Side-chain replacements in a nanobody against a bacterial DNA-binding protein

The target is a small bacterial DNA-binding protein, or possibly one domain of it.

Target sequence: MAGLEPAHGDEILTIKEVAANLRLAARTLRQWADVGIIPAFKLGRQWRFRRTDIENWLRGGADRRKFDG

Starting nanobody: QVQLVESGGGLVQAGGSLRLSCAASGRTSSLSAVGWFRQAPGKEREFVAAIAWSSGFAYYADSVKGRFTISRDNAKNTVYLQMNSLKPEDTAVYYCAARTRSSTNSFGLEYPYWGQGTQVTVSS

The two are predicted to dock like this:
């Protein structure tokens, strides 16, 4: 990816970063990711989060508890 | 890779109780979570409850909180849904679904493995 910066909306966050932003324990956030409450993806064995997905999820309110197929 | 079989559905009067079971087989060592979903005729499938396999953390839809309890028995590779204080609006086909730690291919809230479903009918 020489010469390209990812757009800020493509920023990939770690458990630690998201937990800090949400003021949650990392363990709680991991539990949420395990069951699929929060939008997350695996990179290797670690949960990762796209900043835009987290921001949209926070704005979504009550719909956070719905799971789409 | 993972197979799921539900059981325990049936007909029950309003206010009654049922316990559903979901037996998992195959590559169960990779389970991340198991959940229950339901679909009433003419309605979209909706989330009911899920449990994280390793930690036992449980999460519930608002409509069932306080009435339903999800639990697991890792030795039997089985998840249970205890349904108390049942209402006619709980009538649906209940599906067990699972996600694994080896899934790396998607964003969001995806359960790729599904059972065949078990009918729950709550009469008034």

The site spans a target helix ending at Val35, the loop from Gly36 to Ala40, strand residues Phe41, Lys42 and Trp47, and the C-terminal region from Trp57 onward. Numbering is sequential along each chain and follows no antibody scheme. All structures and outcomes here are computed, and real binding may differ.

Each design is compared with the parent sequence, the best so far. Replacements are always in the binder, mostly in its three binding loops, CDR1 to CDR3.

Does L31I+S106K+F107R weaken or strengthen the association with the target? It is predicted to weaken it, and the design has no reliable pose. In the parent, Leu31 in CDR1 makes no lasting contact. In CDR3, Ser106 grazes target Ala40 and Phe41, and Phe107 rests against target Arg50. Two new positive charges near that arginine may be repelled.

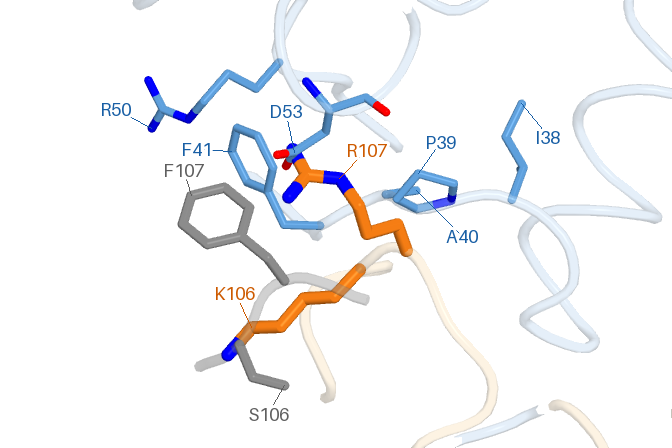
F107R+S106K on the parent's pose near target Phe41, Arg50 and Asp53, with old side chains gray, new ones orange and target residues blue. Each close-up shows one of several predicted models, with close polar atoms joined by dashes; the description keeps to bonds found in a majority of the models.

Briefly, what does S106N+G108Y do to binding? It improves predicted binding, and this becomes the parent sequence. Both CDR3 positions had only skimmed the target. Now Asn106 lies against target Ala40 and Phe41 and hydrogen-bonds to Asp53, while Tyr108 meets target Ile37 and Arg64, whose aliphatic portions suit an aromatic ring. The pose shifts, giving binder Leu109 a backbone hydrogen bond with target Gly36, though binder Phe47 and Ala50 lose their packing.

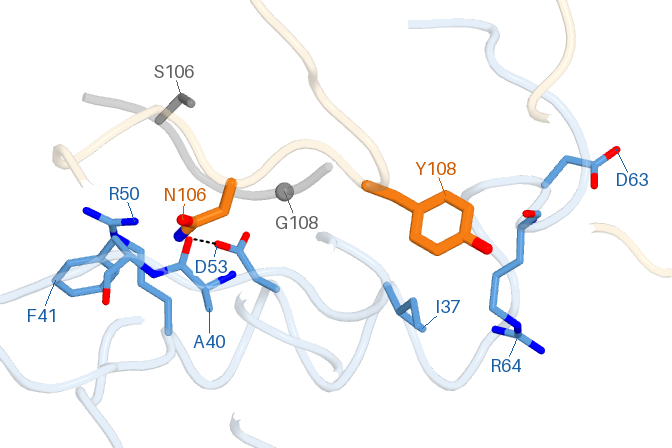
G108Y+S106N near target Ile37, Phe41, Asp53 and Arg64, with the old binder laid onto the new pose.

Is Y59L+Y108N better, worse or a tie? It is predicted to be far worse, with no dependable placement. Tyr59 in CDR2 had covered target Val35 and Ile37, and binder Tyr108 had reached Ile37 too. Removing both rings probably leaves this hydrophobic patch poorly covered.

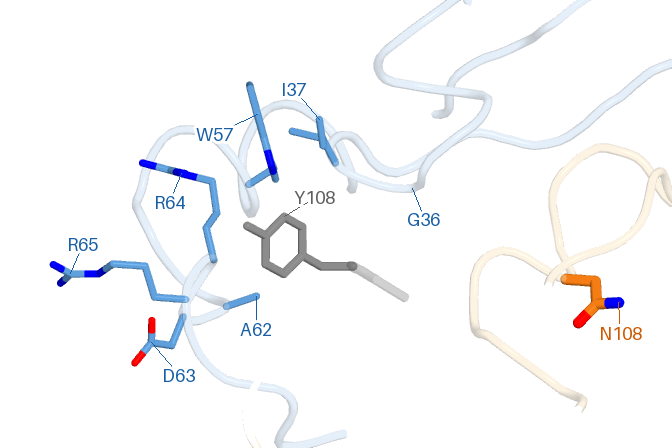
Y108N on the parent's pose near target Ile37, Trp57 and Arg64.

How does A50D+S54L+R101D affect binding? Very unfavourably in the prediction, which settles on no pose. Ala50 and Ser54 in CDR2 and Arg101 in CDR3 had only brushed target Val35, Asp34 and Lys42, respectively. Burying a charged aspartate beside the valine is a plausible cost, though it is not tested alone.

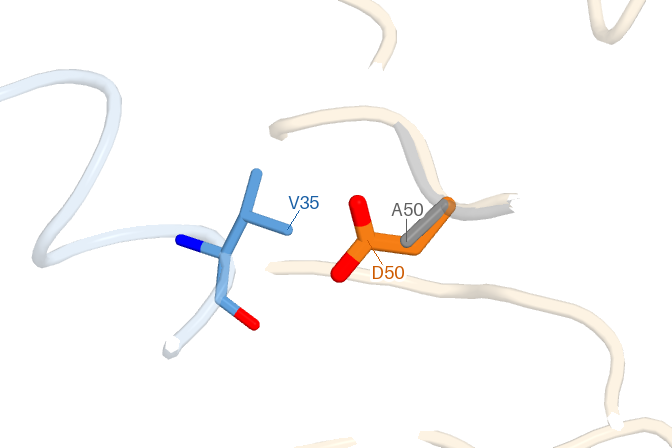
A50D on the parent's pose beside target Val35.

Does R99W+Y108W+Y111F weaken or strengthen the association? It is expected to weaken it greatly, and the binder cannot be placed reliably. In CDR3, Arg99 and Tyr111 had hydrogen-bonded to the backbone of target Asp34 and Val35, respectively. Phenylalanine lacks tyrosine's hydroxyl, and the tryptophans may fit poorly where Arg99 and Tyr108 sat.

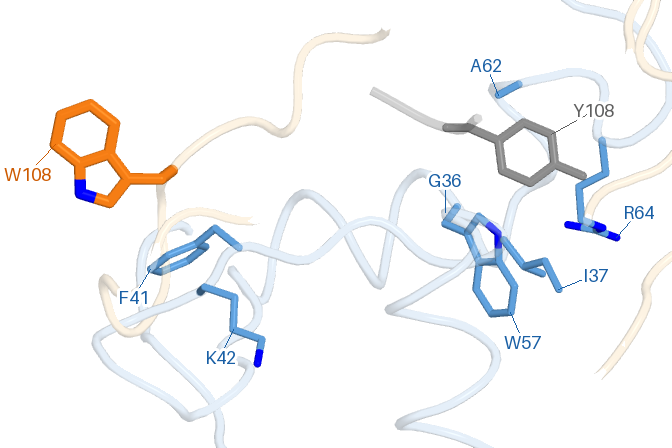
Y108W on the parent's pose near target Ile37, Trp57 and Arg64.

What does S103N+N106S+Y108G do to binding? It impairs modelled binding. Binder residue 103 grazes target Lys42 before and after, while the other replacements restore starting residues. Ser106 gives up the hydrogen bond to target Asp53, and Gly108 keeps no steady contact. Binder Phe47 and Ala50 regain their packing in a shifted pose, apparently too little to compensate.

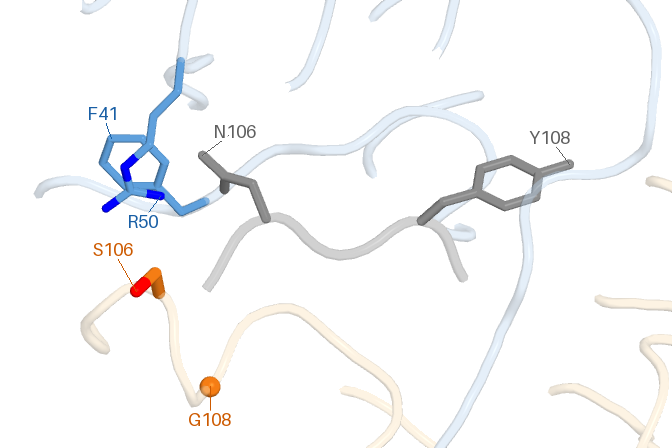
N106S+Y108G near target Phe41 and Arg50, with the old binder laid onto the new pose.

Would you call F57Y+Y108G better, worse or a tie? Worse, by prediction. Phe57 in CDR2 had lain across target Gln31, Trp32, Val35 and Ile37. Tyrosine adds a hydrogen bond to that tryptophan but leaves the isoleucine. Binder Gly108 cannot replace its lost ring, and as the pose shifts, binder Leu109 loses its backbone bond to target Gly36. The new hydrogen bond seems not to repay these losses.

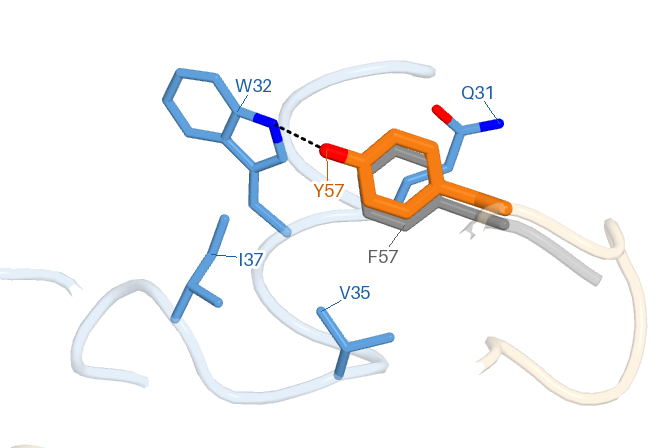
F57Y beside target Gln31, Trp32, Val35 and Ile37.

What is the effect of I51W+S103A+T104D? It is unfavourable for computed binding. Residue 51 in CDR2 stays marginal to target Val35, while CDR3 residues 103 and 104 lose their faint contacts with target Lys42 and Phe41. The cost may lie in the shifted pose. Despite gains elsewhere, binder Ser32 loses its hydrogen bond to the target Asp34 backbone, and binder Ala33 and Phe57 leave target Val35 and Ile37, respectively.

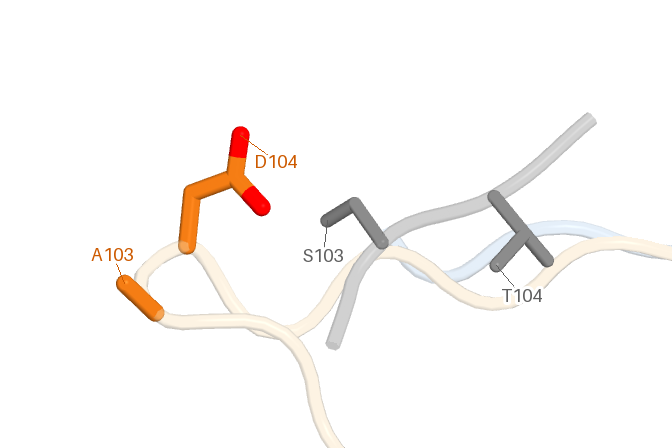
T104D+S103A with the old binder laid onto the new pose and no target residue close enough to draw.

Does R99I+Y111R weaken or strengthen the association? It weakens it sharply in the model, leaving no trustworthy pose. Both original CDR3 side chains bonded to the backbone at the end of the target helix. Isoleucine offers no side-chain hydrogen bond, and a flexible, charged arginine may be a poor substitute for tyrosine beside target Val35.

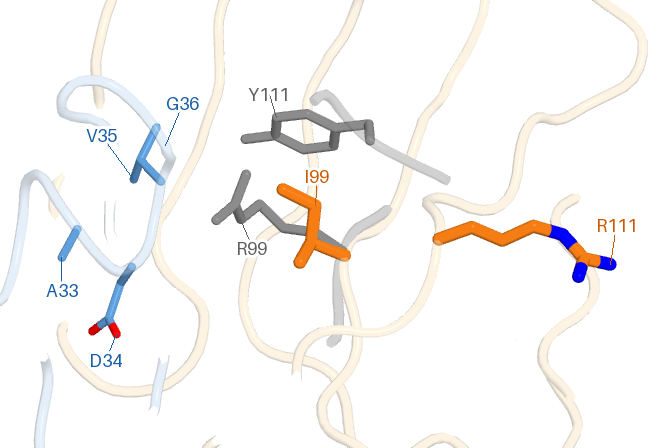
R99I+Y111R on the parent's pose near target Asp34, Val35 and Gly36.

In short, what does S32D+A33L+R99K do to binding? It badly impairs predicted binding, and the pose is uncertain. In CDR1, Ser32 had bonded to the backbone of target Asp34, and Ala33 had sat against target Val35. Aspartate may be repelled by Asp34, leucine may crowd the valine, and lysine may not reproduce the contacts of binder Arg99.

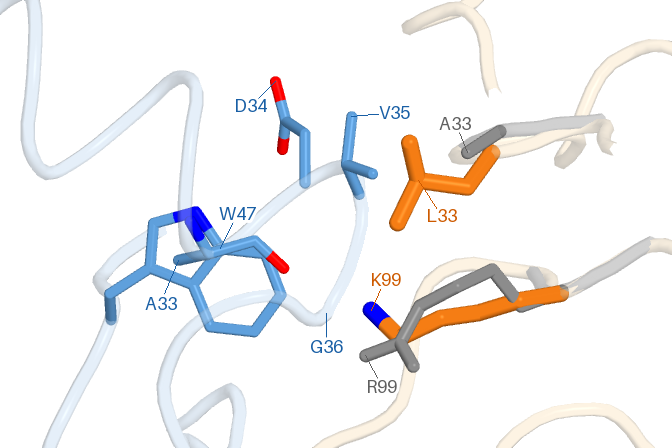
R99K+A33L on the parent's pose near target Asp34, Val35 and Trp47.

Is Y59S+N106M+Y111V better, worse or a tie? The prediction is far worse, with no credible pose. The design removes binder Tyr59's ring from target Val35 and Ile37, binder Asn106's bond to target Asp53, and binder Tyr111's bond to the target Val35 backbone. Any of these could contribute.

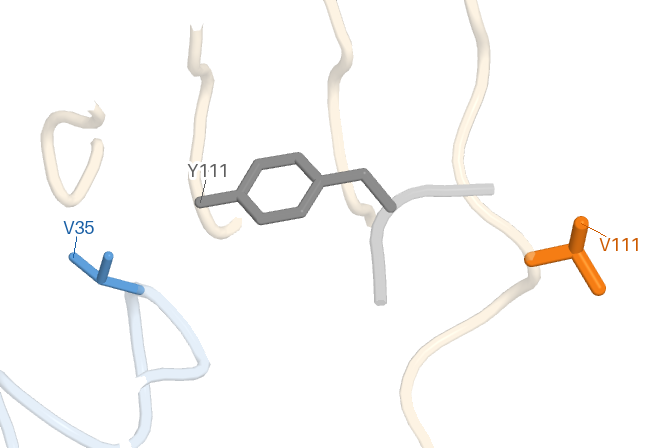
Y111V on the parent's pose beside target Val35.

How would you characterise Y59F+L109A? It is unfavourable, as modelled binding suffers. Binder Phe59 keeps contact with target Ile37 but loses Val35. Ala109 in CDR3 lacks the backbone bond to target Gly36, and binder Ser32 loses its bond to target Asp34. Alanine has the same backbone groups as leucine, so the larger side chain may help position the loop.

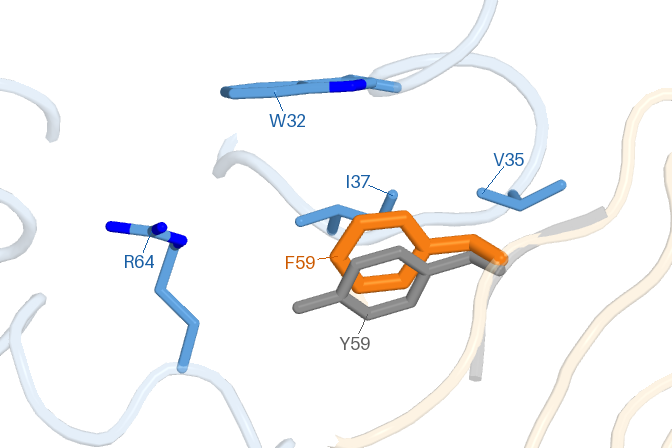
Y59F near target Trp32, Val35, Ile37 and Arg64.

Does S32R+N106H weaken or strengthen the association? It is predicted to strengthen it, and both replacements enter the parent sequence. Binder residue 32 trades its hydrogen bond for packing against target Asp34 and Trp47, an acid and an aromatic ring that both suit arginine. Binder His106 lies against target Arg50, giving up asparagine's contacts with Ala40, Phe41 and Asp53. Binder Ala50 regains target Val35, while binder Phe57 leaves target Ile37. Neither replacement can be credited alone.

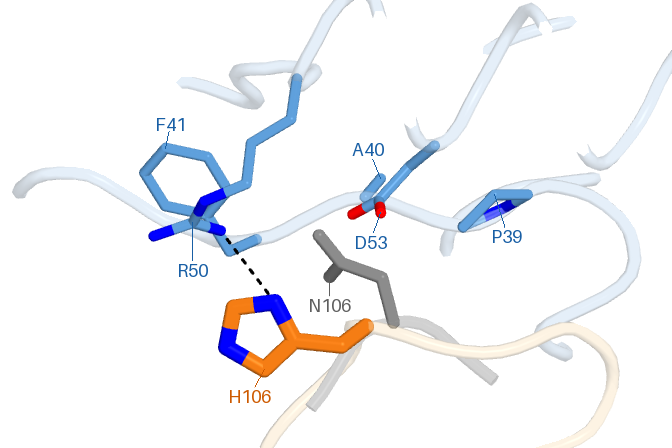
N106H near target Ala40, Phe41, Arg50 and Asp53.

Briefly, how does R99M+N105G+F107S change binding? It improves predicted binding and becomes the parent sequence. The replaced CDR3 residues do not explain this directly. Met99 loses arginine's bond to the target Asp34 backbone, Gly105 loses asparagine's bond to the target Ala40 backbone, and Ser107, like the phenylalanine before it, only skims the target.

The pose shifts, however. Binder Thr104 forms a backbone hydrogen bond with target Lys42, binder Phe47 meets target Ile37, and binder Tyr59 meets target Trp32, while binder His106 leaves target Arg50. Glycine and smaller neighbours may let the loop settle along the target strand. Arg99 is therefore dispensable here, so its loss alone may not explain the earlier setbacks.

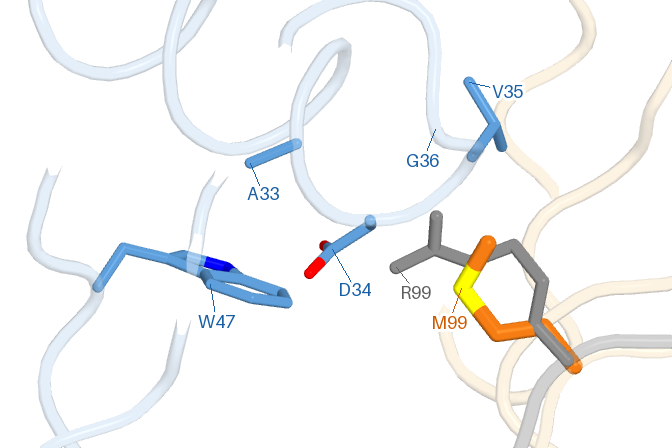
R99M near target Asp34, Val35, Gly36 and Trp47.

Does A52S+Y111L rate as better, worse or a tie? Far worse in the prediction, with no convincing pose. Ala52 in CDR2 had only grazed target Asp34 and Val35, whereas binder Tyr111 both leaned on that valine and bonded to its backbone. Leucine keeps hydrophobic character but cannot make that bond, which is the likelier cause.

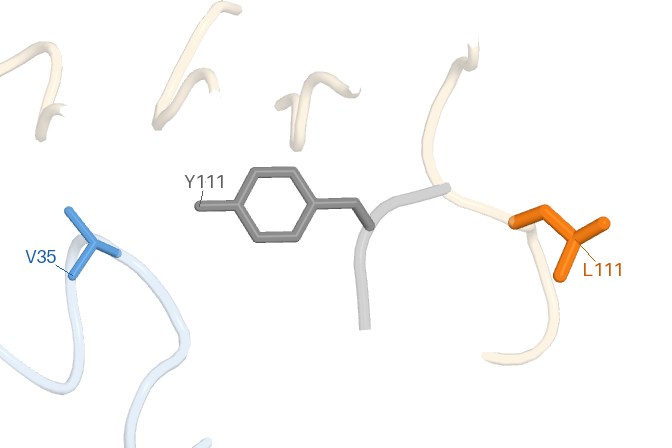
Y111L on the parent's pose beside target Val35.

What effect does F57W+Y108S have on binding? A strongly unfavourable one is predicted. Binder Trp57 keeps the phenylalanine's contacts, reaches target Ile37 and hydrogen-bonds to target Gln31. Binder Ser108 bonds to the Ile37 backbone but lacks tyrosine's reach to target Trp57 and Arg64. In the shifted pose, binder Arg32 gains hydrogen bonds, while binder Phe47 and Tyr59 lose target Ile37 and Trp32, respectively. The lost aromatic packing may outweigh the new bonds, though the contacts do not fully explain so large a drop.

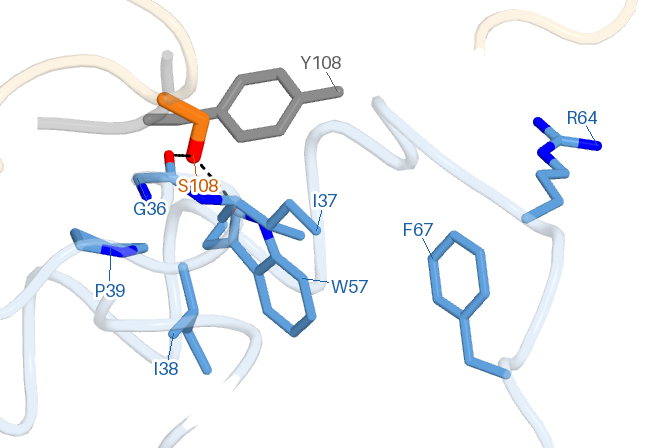
Y108S near target Ile37, Trp57, Arg64 and Phe67.

The best design carries S32R+R99M+N105G+S106H+F107S+G108Y relative to the start. It is predicted to bind far better, with moderate confidence in its interface.

Final nanobody: QVQLVESGGGLVQAGGSLRLSCAASGRTSSLRAVGWFRQAPGKEREFVAAIAWSSGFAYYADSVKGRFTISRDNAKNTVYLQMNSLKPEDTAVYYCAAMTRSSTGHSYLEYPYWGQGTQVTVSS

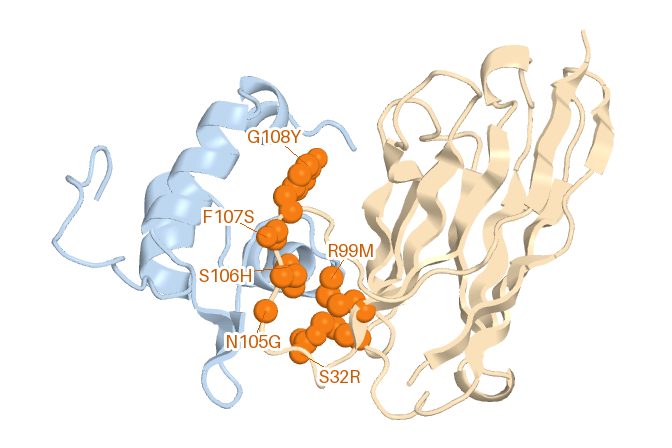
The final complex, with the target pale blue, the binder pale orange and side chains that differ from the start as orange spheres.

The predictions favour a binder that covers target Trp32, Val35 and Ile37 with aromatic rings, supplied here by Phe57, Tyr59 and framework Phe47, and keeps small alanines at 33 and 50 beside the valine. They favour tyrosine at binder 111, bonded to the target Val35 backbone, and at binder 108, against target Ile37, Trp57 and Arg64. Every design replacing either tyrosine fares worse, although always with other replacements present.

They also favour a CDR3 that pairs with the target backbone, with binder Thr104, His106 and Leu109 bonding to target Lys42, Ala40 and Gly36, respectively. In the final model, binder His106 also nestles among target Ala33, Gly36, Pro39 and Trp47, with small residues flanking it at 105 and 107. Binder Arg32 suits target Asp34 and Trp47, despite the like charge of nearby Lys42.

More tentatively, the predictions argue against charge or extra bulk at the binder alanines beside target Val35, an acid facing target Asp34, and paired positive charges near target Arg50. Designs that trade aromatic coverage for extra hydrogen bonds are also disfavoured.